# Side-chain changes in a minibinder against a molybdopterin synthase subunit

The target is the molybdopterin synthase sulfur carrier subunit from the Terrabacteria group.

Target sequence: MVKVLLFAQFQEAAGRESVEIDAAGHPVSHVKSVLKENYGILELDDANVAVNEEYTNMSTELKDGDTVAFIPPVSGG

Starting binder sequence: PSAREMRRVRRELEEKLITIANLSMRPPTREDKRLVRRLRGEVLEMVRRYGEYFSDTLMPFVSIGLQAAEMVLNAQ

Folding the sequences together gives this model.
């Protein structure tokens, strides 16, 4: 299980501060797809991502017990 | 502090941390460094004042944002 931290518009869209997703052995991009499909969270393609409090990218492989955070972009307009 | 107050604090803190994180993704200007220095100070004060009430999800975000601030302030 991977814990996903949700902030700002992502938290508001999901109605929760965090979710747990069965994503161990999968890339961060898998978590993005699950959030989009199951929680209707948009704008994840532009978000920065951190795993275990370190910035990384969407291709990073997740392990059981990892914490993933999506940091919203600053809106350009 | 009330639940309403903590929601306001969280929103303010998130806004500051998001700004810092986004500035860390590009080469910083002198103005960017001044803004980040101010925002870091505000974040640290909010942590001092409210930190014992933060949720399990908010402190990791604070940690991520403070690391980003150090990256900006230490950049050439």

All structures and binding effects described here come from computation rather than experiment.

## 1. F61E

Binder F61, on helix 3, rests against target F7 and I71. Replacing it with glutamate gives a much poorer predicted binder than the starting design, which remains the reference. The variant cannot be placed reliably on the target, probably because a charge is costly to bury on this hydrophobic patch.

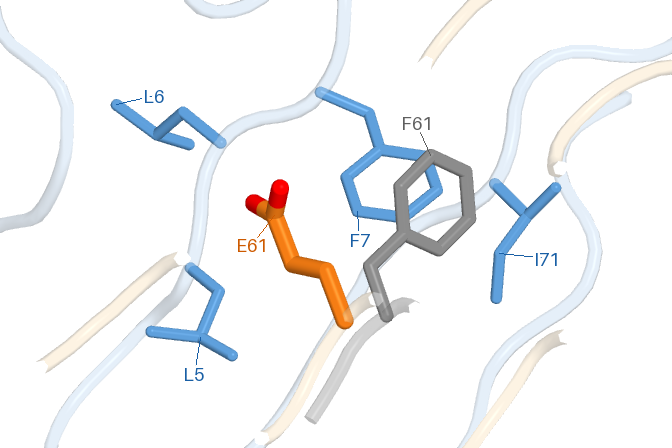
F61E beside target L5, L6, F7 and I71, with the old side chain gray, the new one orange and target residues blue. These views use one predicted model apiece and draw its polar contacts as dashes; the text goes by what most predictions agree on, which may be fewer bonds.

## 2. A21V

A21, on binder helix 1, only grazes target Y55 and I71. Valine here is computed to be favorable, and the variant becomes the reference. V21 packs against both residues and target N48, apparently filling space that alanine leaves empty. Elsewhere, binder M71 reaches target Y55, while binder N22 loses its hydrogen bond to the backbone of target V74.

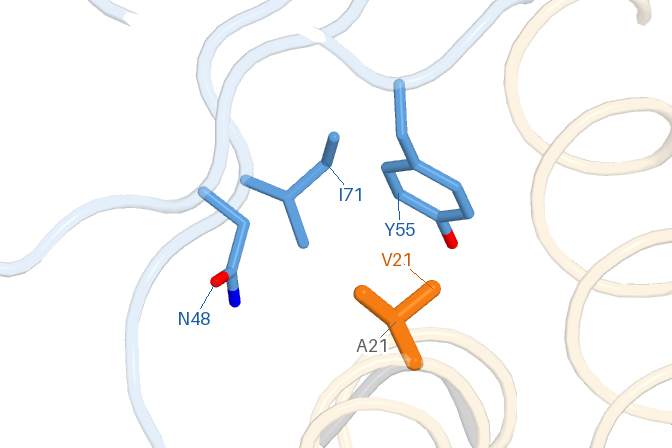
A21V with target N48, Y55 and I71.

## 3. N22I and I64N

Binder N22 hydrogen-bonds to target N48 and the P72 backbone and lies against P73 and V74, while binder I64 touches target A50, E53 and Y55. Together, N22I and I64N are computed to be strongly unfavorable, and neither is kept. No dependable binding mode emerges. A polar amide may suit the packed site at 64 badly, but the pair does not separate the two effects.

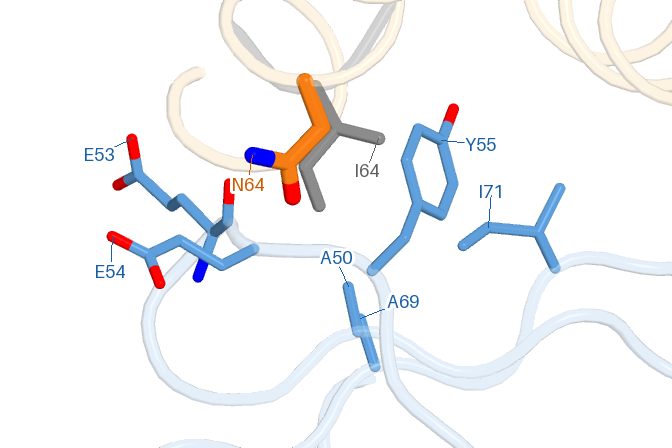
I64N, with the variant laid onto the earlier design's pose, among target A50, E53, Y55 and I71.

## 4. E14N

Binder E14, on helix 1, leans on target F7. With asparagine there, the design is a poorer predicted binder, so the reference stands. The variant's placement is uncertain; the shorter side chain may be unable to reach along the target's ring.

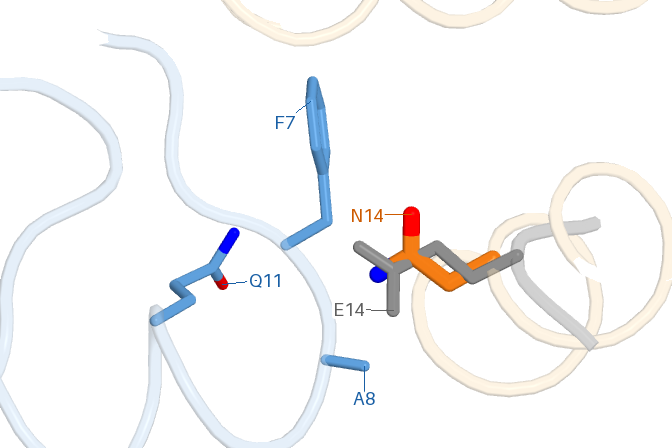
E14N near target F7, A8 and Q11.

## 5. S63R

On helix 3, binder S63 hydrogen-bonds to target E53. Mutation to arginine yields a better predicted binder and is carried forward. R63 lies along E53 and forms a salt bridge with it. That charge pairing seems to outweigh the loss of binder Q67's hydrogen bond to the E53 backbone and binder M71's contact with target Y55.

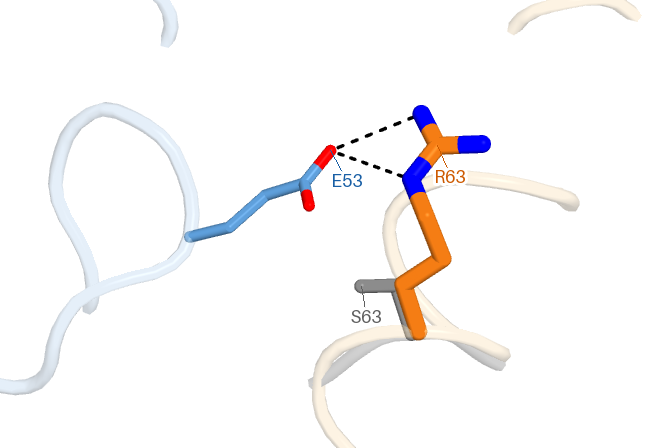
S63R next to target E53.

## 6. I64L

In the reference, binder I64 contacts target E53 and Y55. Its isomer leucine is computed to be favorable and joins the reference. L64 keeps those contacts, adds target A50 and hydrogen-bonds to Y55 through its own backbone, while binder Q67 regains its bond to the E53 backbone. Moving the branch farther from the main chain probably fits this surface better.

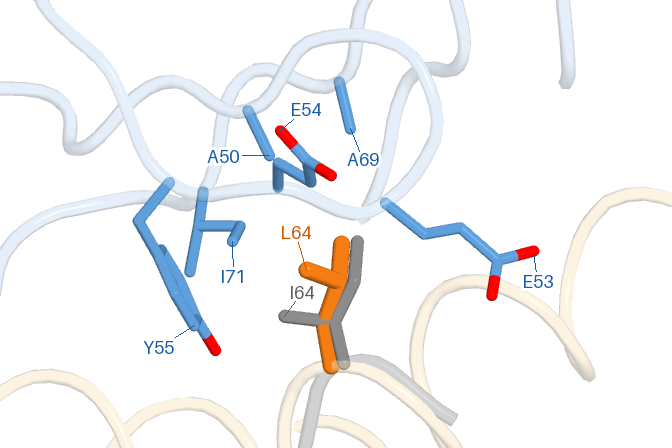
I64L surrounded by target A50, E53, Y55, A69 and I71.

## 7. P60V

Binder P60 sits in helix 3, against target L5 and E53. The valine variant is a better predicted binder and takes over as the reference. V60 touches the same residues, and binder T57 gains target F7. Binder R10 no longer packs against target E17, and binder E14 loses a hydrogen bond to the target A8 backbone. These contacts do not clearly explain the gain, though removing proline may let the helix settle more comfortably.

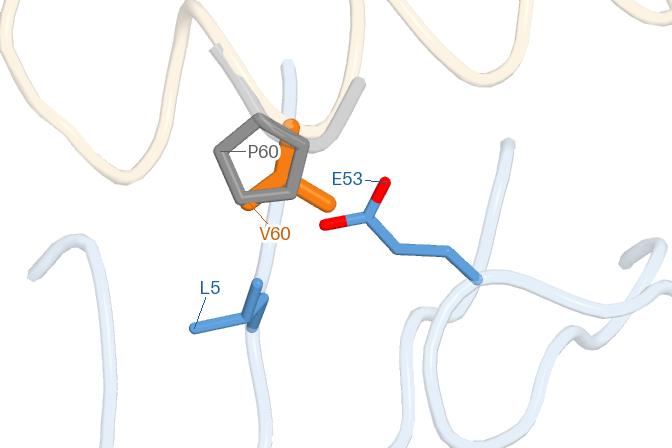
P60V with target L5 and E53.

## 8. M25H and F61T

This variant puts histidine at binder M25, which touches target N48 and Y55 from helix 1, and threonine at binder F61, which covers target F7 and I71. It is a much poorer predicted binder, and both mutations are dropped. H25 touches and hydrogen-bonds to N48 but loses Y55, and T61 retains only F7, although binder L64 now reaches I71. Thinner hydrophobic packing is the likely cost, with each mutation's share unknown.

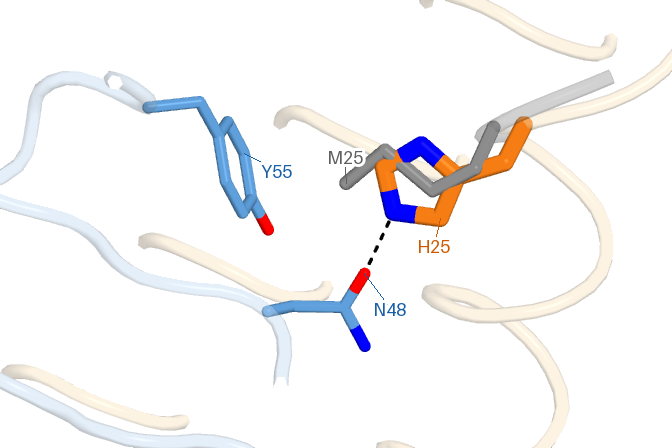
M25H alongside target N48 and Y55.

## 9. R63V

Valine replaces binder R63, the salt-bridge partner of target E53. The mutation is computed to be unfavorable, so arginine stays. V63 scarcely reaches E53, and binder V60 loses contact with it too. Taken with the serine comparison, this suggests that a long, positive side chain suits the position.

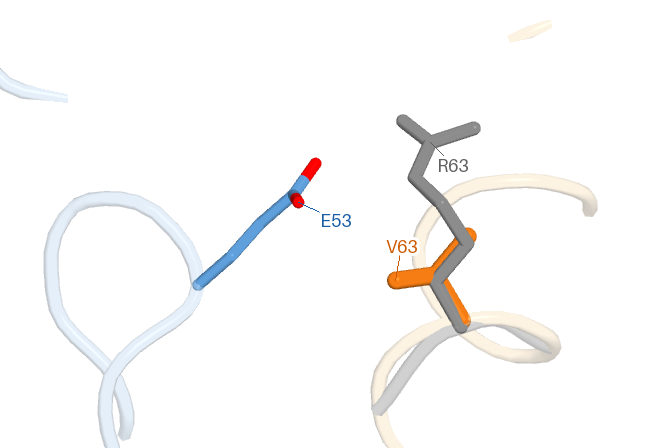
R63V beside target E53.

## 10. V60S and L64A

Binder V60 contacts target L5 and E53; binder L64 fits against target A50, E53 and Y55, with a backbone hydrogen bond to the tyrosine. Changing them to serine and alanine, respectively, makes a far poorer predicted binder and leaves the reference unchanged. No convincing complex is obtained. Stripping nonpolar bulk from neighboring turns of helix 3 plausibly removes too much packing, though neither mutation can be blamed alone.

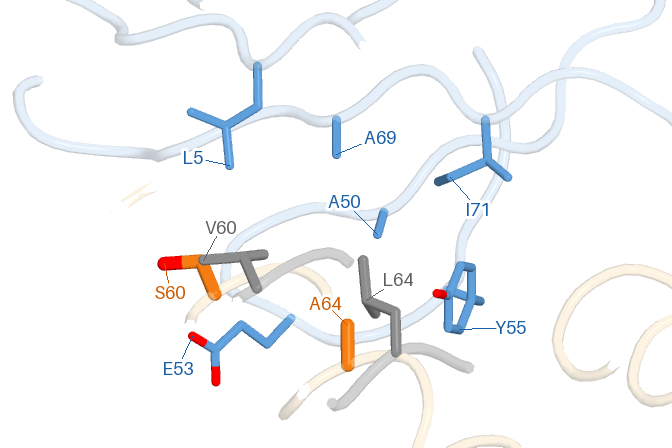
V60S and L64A with target L5, A50, E53, Y55, A69 and I71.

## 11. Q67V

Binder Q67, farther along helix 3, hydrogen-bonds to the backbone of target E53. Valine is computed to be about neutral, and the reference keeps glutamine. V67 merely brushes target Y55, and binder N22 loses a bond to the target V74 backbone. The glutamine's hydrogen bond appears to contribute little on balance.

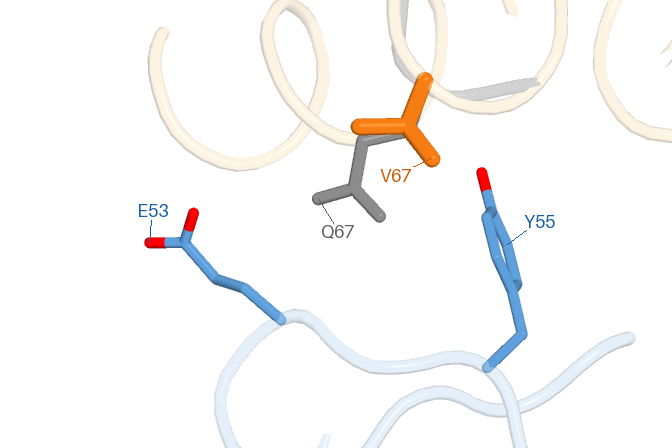
Q67V near target E53 and Y55.

## 12. I18F

On helix 1, binder I18 sits against target P72. Phenylalanine in its place is computed to be strongly unfavorable and is not retained. F18 still touches P72, but its neighbors suffer: binder E14 loses target A8, binder V21 loses target Y55, and binder N22 loses its hydrogen bond to target N48. The ring is probably too bulky for the helix to seat closely.

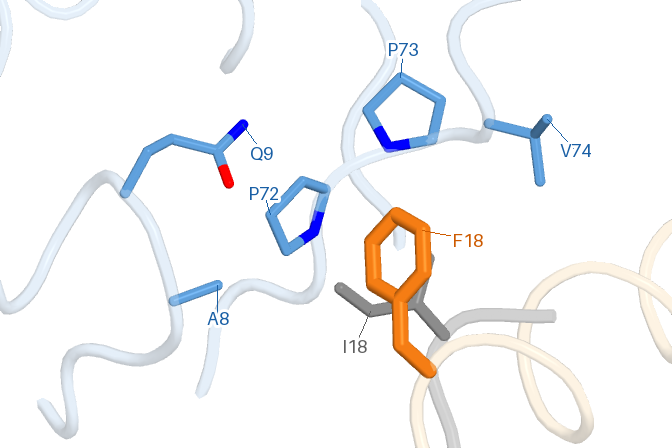
I18F among target A8, Q9, P72, P73 and V74.

## 13. S55D

Binder S55, in a loop, hydrogen-bonds to target E17. The aspartate variant is a poorer predicted binder, so serine remains. D55 puts a negative charge close to E17, presumably trading a helpful hydrogen bond for repulsion.

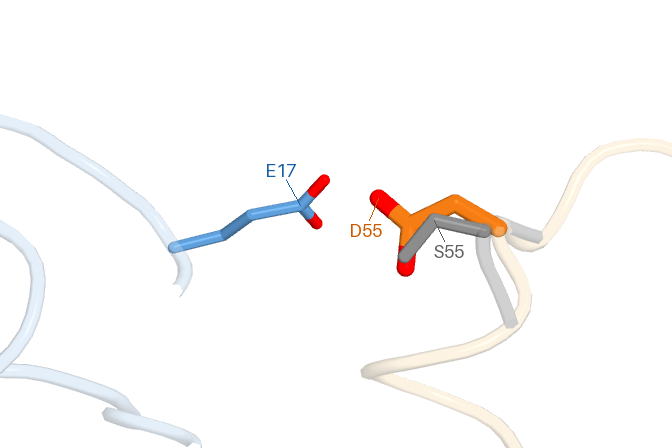
S55D next to target E17.

## 14. L64V

Here binder L64, which contacts target A50, E53 and Y55, becomes valine. This is computed to be unfavorable, and the reference retains leucine. V64 preserves the E53 and Y55 contacts, including the backbone hydrogen bond, but misses A50. Isoleucine also lacks that contact in its direct comparison with leucine, so reach toward A50 seems to matter.

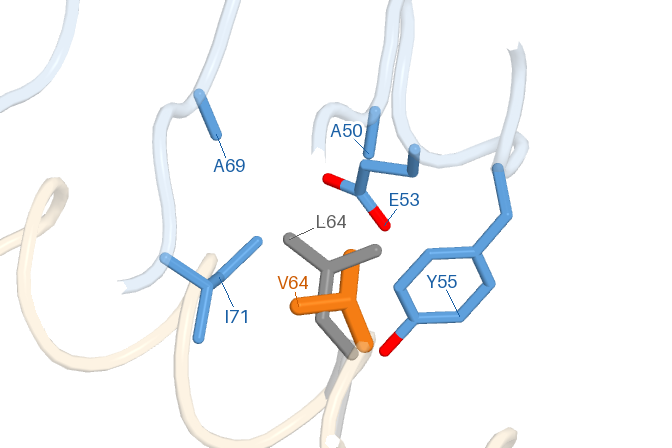
L64V with target A50, E53, Y55, A69 and I71.

## 15. R10K and T57V

Binder R10, on helix 1, hydrogen-bonds to target Q11, and binder T57, on helix 3, lies against target L5, F7 and E17. Combining R10K with T57V produces a better predicted binder, and both enter the reference. K10 and V57 keep the same partners, while binder E14 recovers its hydrogen bond to the target A8 backbone. A methyl in place of threonine's hydroxyl may suit L5 and F7, but the gain could come from either mutation or both.

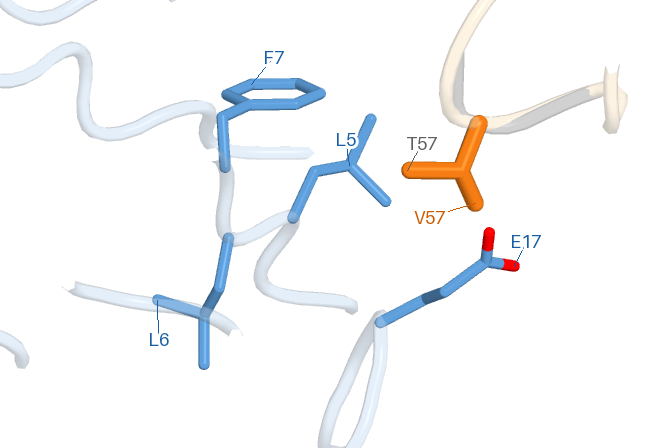
T57V beside target L5, L6, F7 and E17.

## 16. N22V

Binder N22 hydrogen-bonds to target N48 and the P72 backbone and touches P73 and V74. With valine, predicted binding is essentially unchanged, and asparagine stays. V22 holds only the P73 contact, while binder I18 picks up target S75. The lost hydrogen bonds may barely repay the cost of taking the amide out of water. This tolerance hints that I64N is the more damaging mutation in variant 3, although N22I is never tested alone.

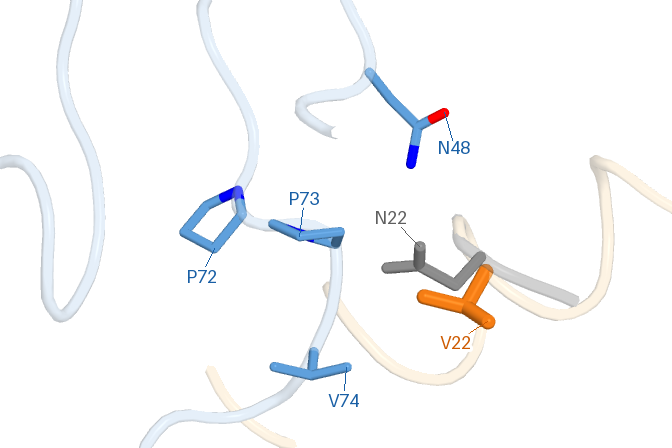
N22V with target N48, P72, P73 and V74.

## The final design

The best design is variant 15, which carries R10K, A21V, T57V, P60V, S63R and I64L. It is a far better predicted binder than the start, and its interface is modelled with confidence.

Final binder sequence: PSAREMRRVKRELEEKLITIVNLSMRPPTREDKRLVRRLRGEVLEMVRRYGEYFSDVLMVFVRLGLQAAEMVLNAQ

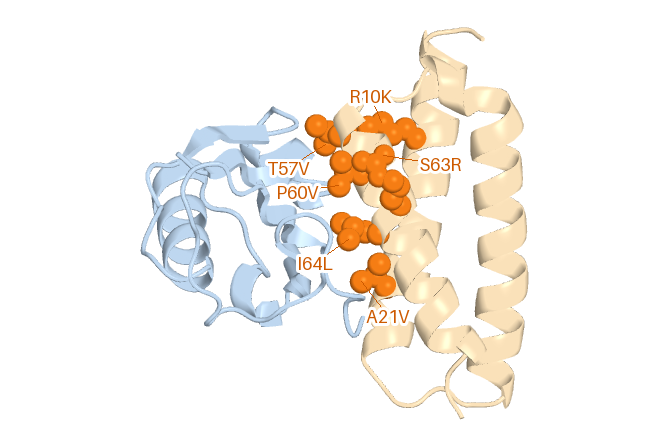
The whole final complex, with the target pale blue, the binder pale orange and side chains that differ from the start as orange spheres.

## What this target wants from a binder

The predictions favor a closely fitted hydrophobic face built from helices 1 and 3. On helix 3, that means phenylalanine at 61 against target F7 and I71, leucine at 64 reaching target A50 and Y55, and valine at 60 over target L5. On helix 1, valine at 21 fills the space by target N48, Y55 and I71, and isoleucine at 18 fits against target P72. Methionine at 25, valine at 57 and lysine at 10 belong to the favored design, but their evidence comes only from paired mutations.

Around that core, the predictions favor matching the target's acidic residues, with arginine at 63 for target E53 and neutral serine at 55 for target E17. Glutamate is preferred to asparagine at binder position 14. The hydrogen bonds from binder positions 22 and 67 look dispensable, since each accepts valine.

The changes to avoid, by these predictions, are a negative charge at binder position 61 or 55, a large aromatic ring at 18, a short uncharged residue at 63, and smaller or more polar side chains across the hydrophobic face of helix 3.